# Mutating a nanobody against an Alcaligenes helix-turn-helix protein

The starting design was a nanobody modelled against a largely helical surface of a helix-turn-helix domain-containing protein from Alcaligenes.

Target sequence: MFTFGQRLKEERERIGLSQADFGALAGVSKVSQINYEKDVRSPDAKYLCALHENKIDTCYLLSGIRAANGPTIADELAGLSDAWEAVDWALAEAKKTLPPEKKRKAAEALYMAVKHGEGEAKPLARLMSKAA

Starting nanobody: QVQLQESGGGLVQPGGSLRLSCAASGSISDALATGWYRQAPGKQREPVAISVLGAYIKYAEPVKGRFTISRDNAQNKVYLQMNSLKPEDTAVYYCWLLDLEDLGLSWGQGTQVTVSS

In silico complex, binder last:
């Protein structure tokens, strides 16, 4: 399990910056950056805001979960809408119908199945309750 | 509960082909959706292909034109035909099935695909 400092070092190395150059993005010295990466000291909110403004994944730094993989509300709505359209289109092509409530639940289940394949933690307990 | 078992993985040279098979313990003709995802070592899972009611089919961009999902309702099998394989296709491949009646999601144990010279 990675610590904050380890994730911070990982992100710095991924973008190819030295500790001095990375620290400069957030207005801190090389020594401060080293101490943050070694978990000797924690940075303040201004440091984190500066990293965010420079497009560093601060959600990942703080949580270990990459923001690029975390959905916003807009992303959730778009994904569910796509699943709904897929179900509607497939039903029409298969010449099948479903009651409206079943169609909605099918779209939700399809969306959750797709999210599982994208590396979401096991959604089975949340999605696949034994409601039949 | 539908149980799924993948097979057909193995070692293949770049440019080669494999056909993955996914055997279901029950009828797949009533499945809402079937699909495949893959996971390479040290990477997150990623979707590969999805088939909704056998009519709506979608592929992930990296595999479009090279992979084909299909199924055989009589044999209760789902297939993934993989052509023009590349080293970046190396992963464990998992099939999944979403049942229409109870909306239960099932997946298998995976089959290893390795593409290397």
């Amino acid at each position: 399990m990675f610590t904050f400092g380890q994730r911070l070092k990982e992100e710095r190395e991924r973008i190819g910056l030295s500790q001095a150059d990375f620290g400069a993005l957030a207005g801190v010295s090389k020594v401060s950056q080293i101490n943050y990466e070694k978990d000797v000291r924690s940075p303040d909110a201004k440091y984190l805001c500066a990293l965010h403004e420079n497009k560093i994944d601060t959600c990942y730094l703080l949580s270990g979960i990459r923001a690029a993989n975390g959905p916003t509300i807009a992303d959730e709505l778009a994904g569910l809408s796509d699943a709904w359209e897929a179900v509607d289109w497939a039903l029409a092509e298969a010449k099948k119908t479903l009651p409206p409530e079943k169609k909605r639940k099918a779209a939700e289940a399809l969306y959750m199945a797709v999210k599982h394949g994208e590396g979401e933690a096991k959604p089975l307990a949340r999605l696949m309750s034994k409601a039949a | 509960q539908v149980q799924l078992q993948e097979s057909g993985g193995g070692l293949v040279q770049p440019g080669g082909s494999l056909r993955l098979s996914c055997a279901a313990s029950g009828s797949i003709s009533d499945a809402l959706a079937t699909g495949w995802y893959r996971q390479a070592p040290g990477k997150q899972r990623e979707p590969v292909a999805i088939s909704v009611l056998g009519a709506y089919i979608k592929y992930a961009e990296p595999v479009k034109g090279r992979f084909t999902i299909s199924r055989d309702n009589a044999q209760n099998k789902v297939y993934l035909q993989m052509n023009s394989l590349k080293p970046e296709d190396t992963a464990v491949y998992y099939c999944w099935l979403l049942d229409l009646e109870d909306l239960g999601l099932s997946w298998g144990q995976g089959t290893q695909v390795t593409v290397s010279s």

All structures and effects on binding described here were computed, not measured. Numbering is sequential along each chain and follows no antibody scheme.

In the binder's CDR2, Val52, Leu53, Ala55 and Tyr56 lay along the target helix bearing Trp89 and Ala90. Binder Leu32 in CDR1 and Trp96, Leu98, Leu103 and Leu105 in CDR3 covered a second target helix around Ala106, Ala109 and Ala113. The framework met the end of that helix at target His116 and Gly117.

## Leu53Thr, Leu100Phe and Leu103Ile

The variant combining Leu53Thr, Leu100Phe and Leu103Ile was predicted to bind far worse than the starting design. Binder Leu53 had rested on target Ala90 and Leu91, Leu100 on target Leu98, and Leu103 on target Lys105, Ala106 and Ala109. The variant could not be placed reliably, and no single mutation could be blamed.

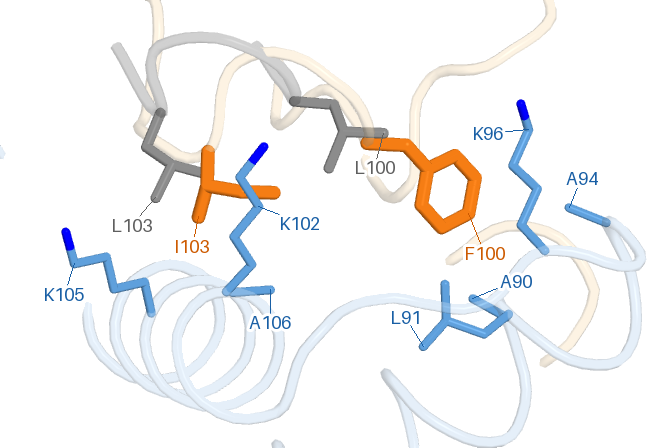
Leu103Ile and Leu100Phe, with old side chains in gray, new ones in orange and target residues, including Lys102, Lys105 and Ala106, in blue. Only one of the repeated predictions is pictured each time, with dashes for its possible hydrogen bonds; only those that persist from model to model count as bonds in the text.

## Tyr56Trp and Leu98Ile

With Tyr56Trp and Leu98Ile, the nanobody was predicted to bind better than the starting design, and both mutations were carried forward. Trp56 kept the tyrosine's contacts with target Ala86 and Trp89 and added Ala90, while Ile98 stayed on target Ala109 and Leu110. Elsewhere, binder Leu53 reached target Ala94 and Lys96, although other contacts lapsed, including that of Ile50 with target Leu110. The larger ring may have covered more nonpolar surface, but neither mutation was tested alone.

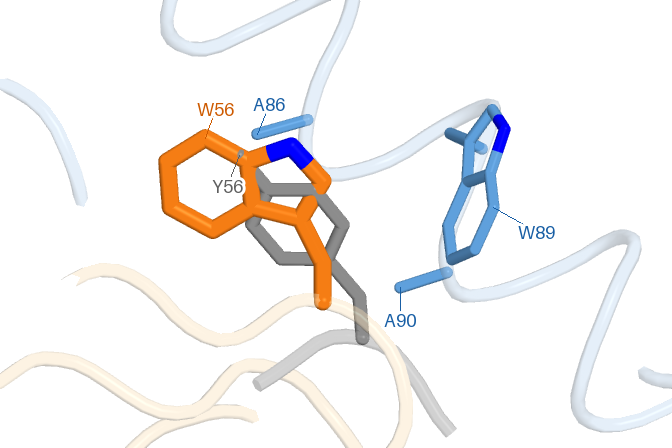
Tyr56Trp beside target Ala86, Trp89 and Ala90.

## Trp56Ile, Trp96Phe and Ile98Phe

Introducing Trp56Ile, Trp96Phe and Ile98Phe gave a variant predicted to bind far worse than the best design so far. The replaced residues had spanned both helices, with Trp56 near target Trp89, Trp96 on target Ala113 and Ile98 on target Ala109 and Leu110. Reshaping them together may have spoiled the fit, though no dependable pose emerged to show how.

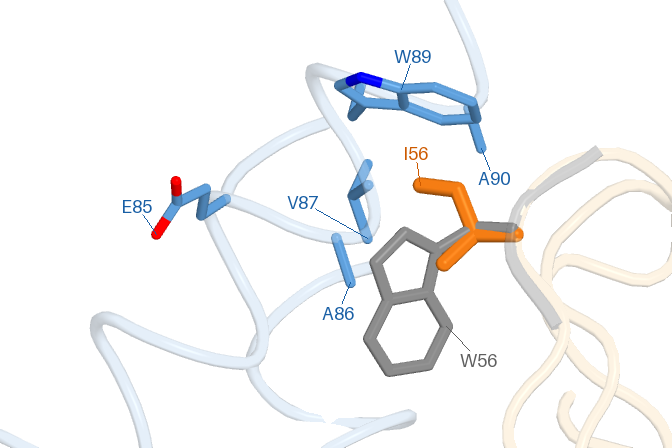
Trp56Ile, with the variant overlaid on the earlier pose, near target Ala86, Trp89 and Ala90.

## Leu103Trp

The single mutation Leu103Trp made predicted binding far worse. Like the leucine, the tryptophan touched target Lys102, Lys105 and Ala106. However, binder Glu101 lost its backbone hydrogen bond to target Lys102, and Leu53 lost target Ala94 and Lys96. The bulky ring may have been accommodated at the expense of the wider interface.

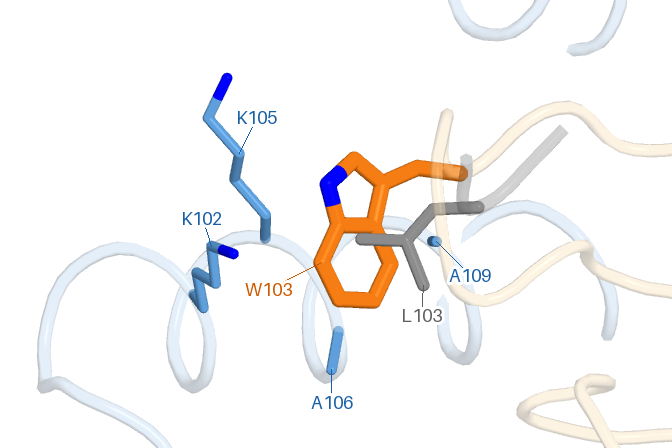
Leu103Trp, with the old binder overlaid on the new pose, near target Lys102, Lys105 and Ala106.

## Ile50Pro and Ile98Thr

The variant carrying Ile50Pro and Ile98Thr was predicted to bind far worse, and its position on the target was uncertain. Ile50 had contacted target Val114, and Ile98 target Ala109 and Leu110. Proline can distort a strand, and threonine would bring a hydroxyl to a nonpolar patch, so either could have contributed.

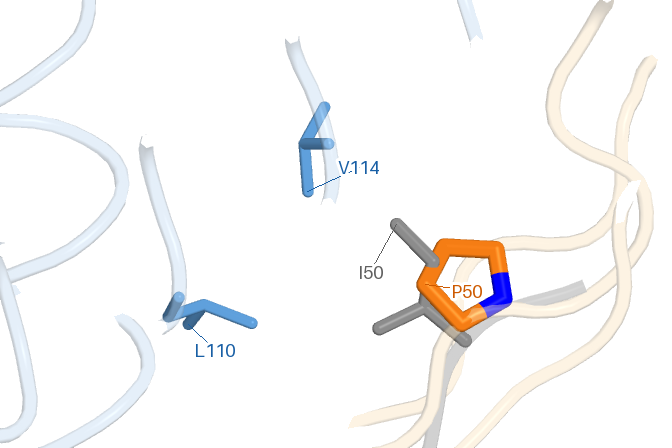
Ile50Pro, superimposed on the earlier pose, with target Leu110 and Val114.

## Ala55Val

The Ala55Val variant was predicted to bind better and became the best design so far. Alanine had only grazed target Trp89, Ala90 and Glu93, whereas valine sat firmly against them. Its extra methyl groups probably filled space along the helix, outweighing the contact that binder Trp56 lost with target Ala90.

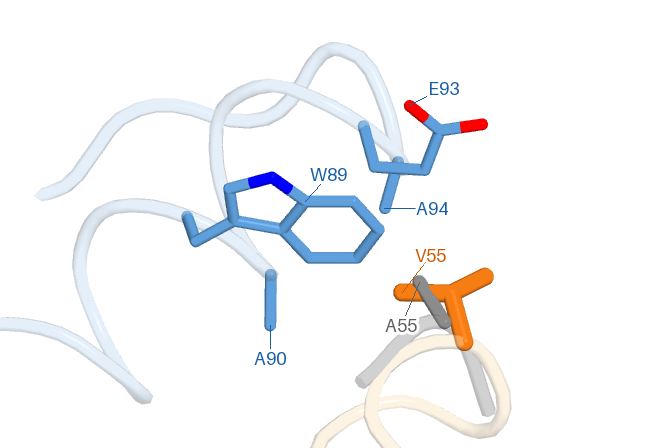
Ala55Val beside target Trp89, Ala90, Glu93 and Ala94.

## Leu32Phe, Ile50Val and Tyr59Met

Together, Leu32Phe, Ile50Val and Tyr59Met yielded a design predicted to bind better, and all three were kept. Leu32 had touched only target Ala106, while Phe32 also reached target Val87 and Leu98. Ile50 had by then been resting on target Leu110 and Leu127, but Val50 merely brushed target Leu110 and Val114. Met59 gave up the tyrosine's faint contact with target Leu127, and binder Asp102 gained a backbone hydrogen bond to target Lys105. A phenyl ring bridging the helices was a plausible source of the gain, but its effect was not isolated.

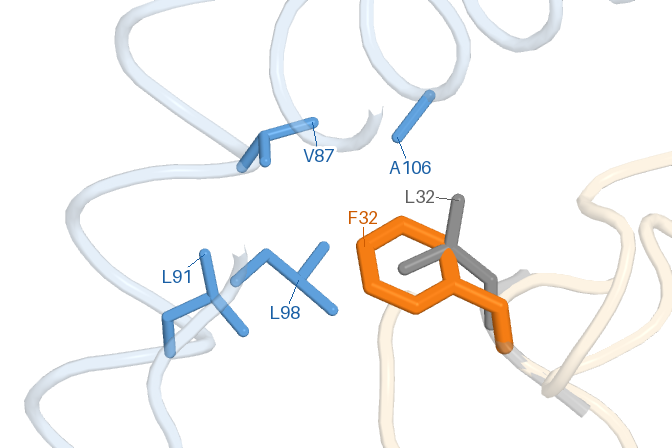
Leu32Phe among target Val87, Leu91, Leu98 and Ala106.

## Leu53Ser and Leu103Ile

Pairing Leu53Ser with Leu103Ile left the nanobody predicted to bind far worse than the best design so far. Leu53 had lain against target Ala90, Leu91, Ala94 and Lys96, and Leu103 against target Lys102, Lys105 and Ala106. Serine offers less nonpolar surface and isoleucine branches closer to the backbone, but without a reliable pose the cause remained open.

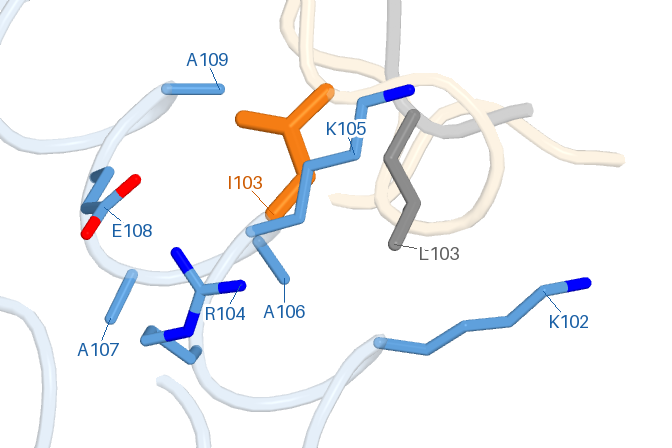
Leu103Ile, overlaid on the earlier pose, near target Lys102, Lys105, Ala106 and Ala109.

## Phe32Ile, Leu53Lys and Leu103Gly

Far worse binding was predicted for the combination of Phe32Ile, Leu53Lys and Leu103Gly. It removed the ring that had reached target Val87 and Leu98, introduced a charge where leucine had met target Leu91, and deleted the side chain lying along target Lys105. Lost hydrophobic packing was a likely cause, although the complex could not be modelled with confidence.

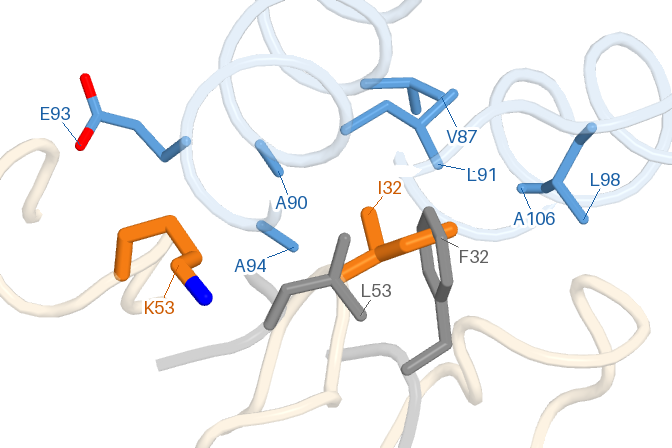
Phe32Ile and Leu53Lys with target Val87, Ala90, Leu91, Leu98 and Ala106.

## Val50Ala

The Val50Ala variant was predicted to bind worse. Valine had lightly touched target Leu110 and Val114, and alanine kept only the marginal contact with Val114. Even this loosely packed position appeared to benefit from some nonpolar bulk.

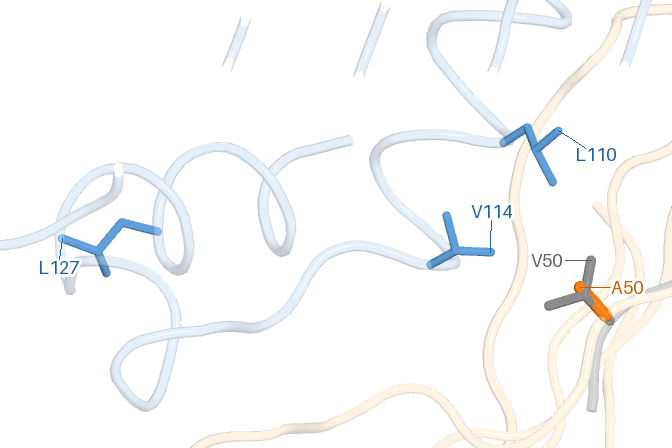
Val50Ala near target Leu110, Val114 and Leu127.

## Leu53Phe

With Leu53Phe alone, the design was predicted to bind far worse. Phenylalanine retained target Ala90, Leu91 and Lys96 but lost Ala94. Binder Trp96 and Ile98 came away from target Leu110, and Asp102 lost its hydrogen bond to target Lys105. Binder Phe32 and Leu100 gained contacts without compensating, which suggested that the ring unsettled the fit beyond its own site.

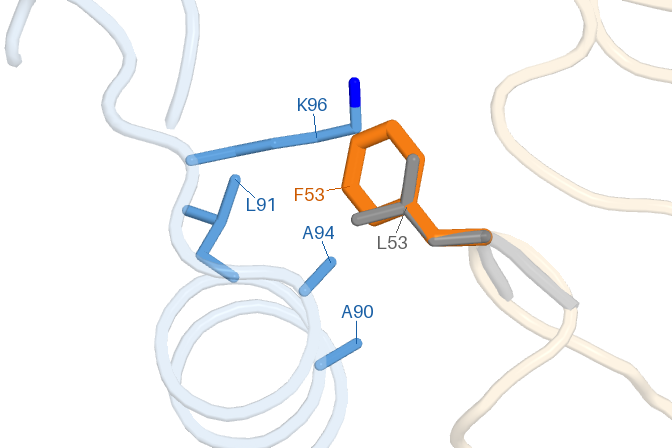
Leu53Phe beside target Ala90, Leu91, Ala94 and Lys96.

## Phe32Leu, Asp102Val and Leu103Asp

A variant with Phe32Leu, Asp102Val and Leu103Asp was predicted to bind worse. Leu32 kept target Ala106 but fell short of Val87 and Leu98. Val102 lacked the aspartate's backbone hydrogen bond to target Lys105, and Asp103 traded the leucine's packing for a salt bridge with that lysine. The new charge pair apparently did not repay the combined losses.

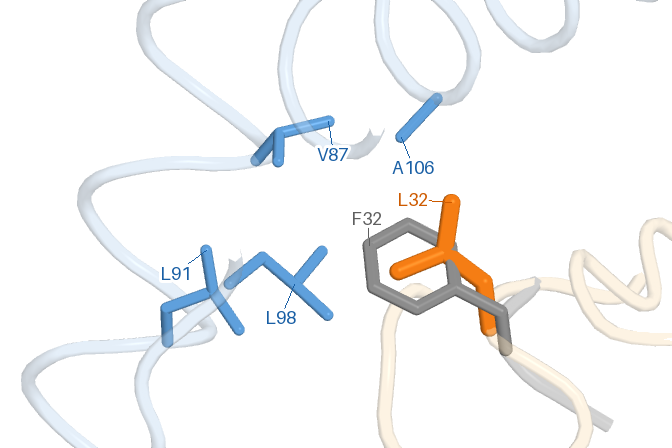
Phe32Leu among target Val87, Leu91, Leu98 and Ala106.

## Leu103Lys

Leu103Lys led to worse predicted binding. Leucine had nestled against target Lys102, Lys105 and Ala106, whereas the new lysine found no stable partner. The backbone hydrogen bonds from binder Glu101 and Asp102 to those target lysines also disappeared. Charge repulsion may have added to the cost of the lost packing.

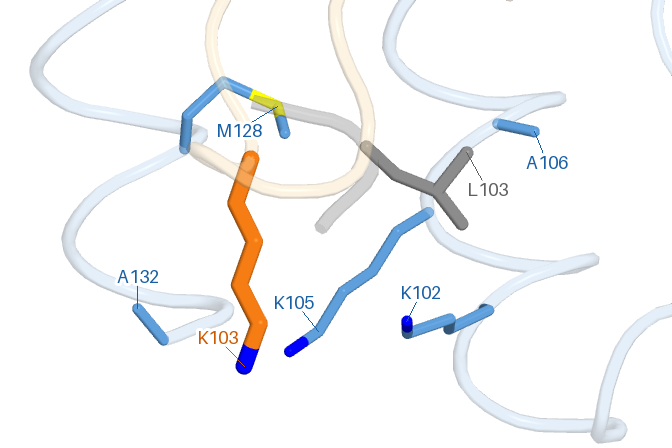
Leu103Lys with target Lys102, Lys105, Ala106 and Met128.

## Ala33Lys, Asp102Pro and Leu105Phe

The nanobody bearing Ala33Lys, Asp102Pro and Leu105Phe was predicted to bind far worse and had no well-defined placement. Ala33 had skimmed target Leu110, Asp102 had made a backbone hydrogen bond to target Lys105, and Leu105 had covered target Ala113. Crowding by the larger side chains, a buried charge or a CDR3 constrained by proline could each have been responsible.

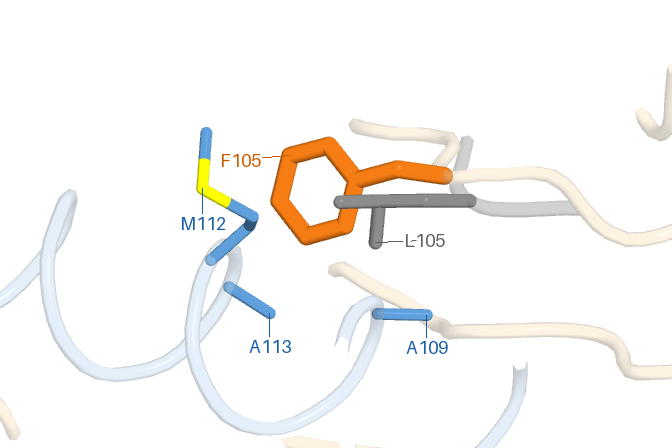
Leu105Phe, superimposed on the earlier pose, near target Ala109, Met112 and Ala113.

## Trp56His

The Trp56His variant was predicted to bind worse. Histidine kept target Ala86 and Trp89 but touched Ala90 in place of Met128, and binder Val55 lost contact with target Trp89. The smaller, more polar ring probably covered this hydrophobic patch less well.

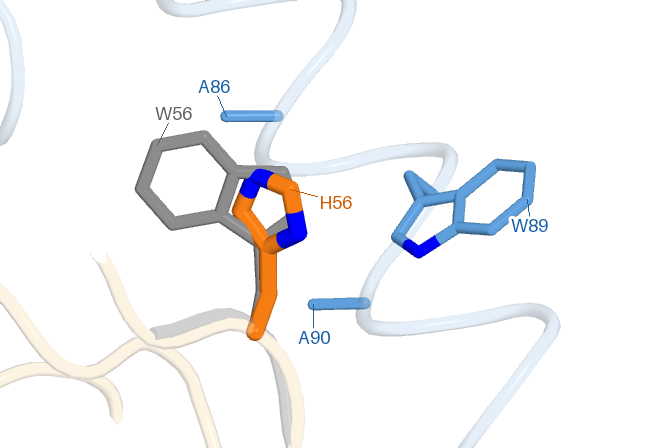
Trp56His, with the old binder overlaid on the new pose, beside target Ala86, Trp89 and Ala90.

## Ile98Asp

After Ile98Asp, the nanobody was predicted to bind far worse. Isoleucine had pressed against target Ala109 and Leu110, while aspartate scarcely reached target Ala109 and Leu127. The pose shifted, and although binder Glu101 gained a salt bridge with target Lys102, framework Tyr37 lost its hold on target His116 and Gly117. The cost of burying a carboxylate against a nonpolar surface probably drove the rearrangement.

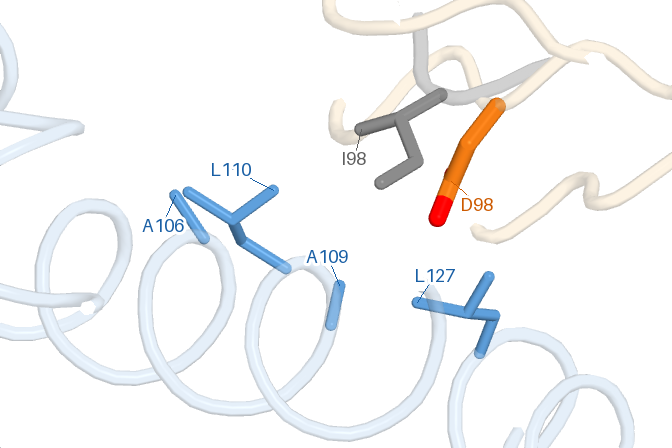
Ile98Asp near target Ala106, Ala109, Leu110 and Leu127.

## The final design and what the target favored

The best design overall carried Leu32Phe, Ile50Val, Ala55Val, Tyr56Trp, Tyr59Met and Leu98Ile. It was predicted to bind far better than the starting design, with a confidently modelled interface.

Final nanobody: QVQLQESGGGLVQPGGSLRLSCAASGSISDAFATGWYRQAPGKQREPVAVSVLGVWIKMAEPVKGRFTISRDNAQNKVYLQMNSLKPEDTAVYYCWLIDLEDLGLSWGQGTQVTVSS

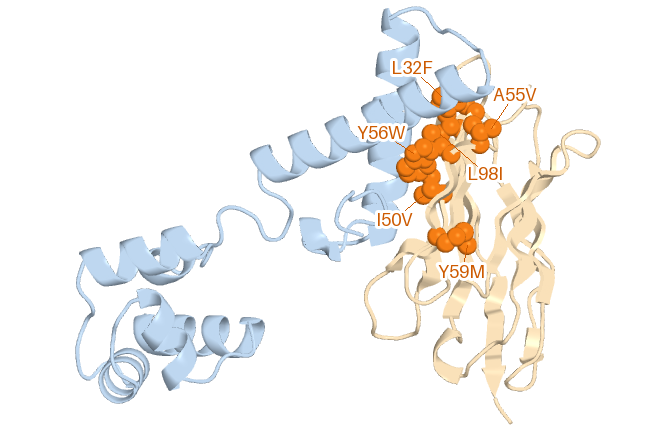
The final complex, with the target in pale blue, the binder in pale orange and side chains that differ from the start as orange spheres.

The predictions favored closely sized hydrophobic side chains over the target's alanine-rich helices. Around target Trp89 and Ala90, that meant leucine at binder position 53, valine at 55 and tryptophan at 56. Along the second helix, it meant an aliphatic residue at binder position 98, leucine at 103 and more bulk than alanine at 50. Binder Phe32 linked the helices, though its support came only from combined mutations. Binder Trp96, Leu105 and Trp107 covered target Ala113, while hydrogen bonds tied the framework to target His116 and Gly117, and CDR3 to target Lys102 and Lys105.

The predictions disfavored aromatic replacements for the leucines at binder positions 53 and 103, histidine at 56, and charged residues in place of the nonpolar packing at 98 or 103, even when a new salt bridge formed.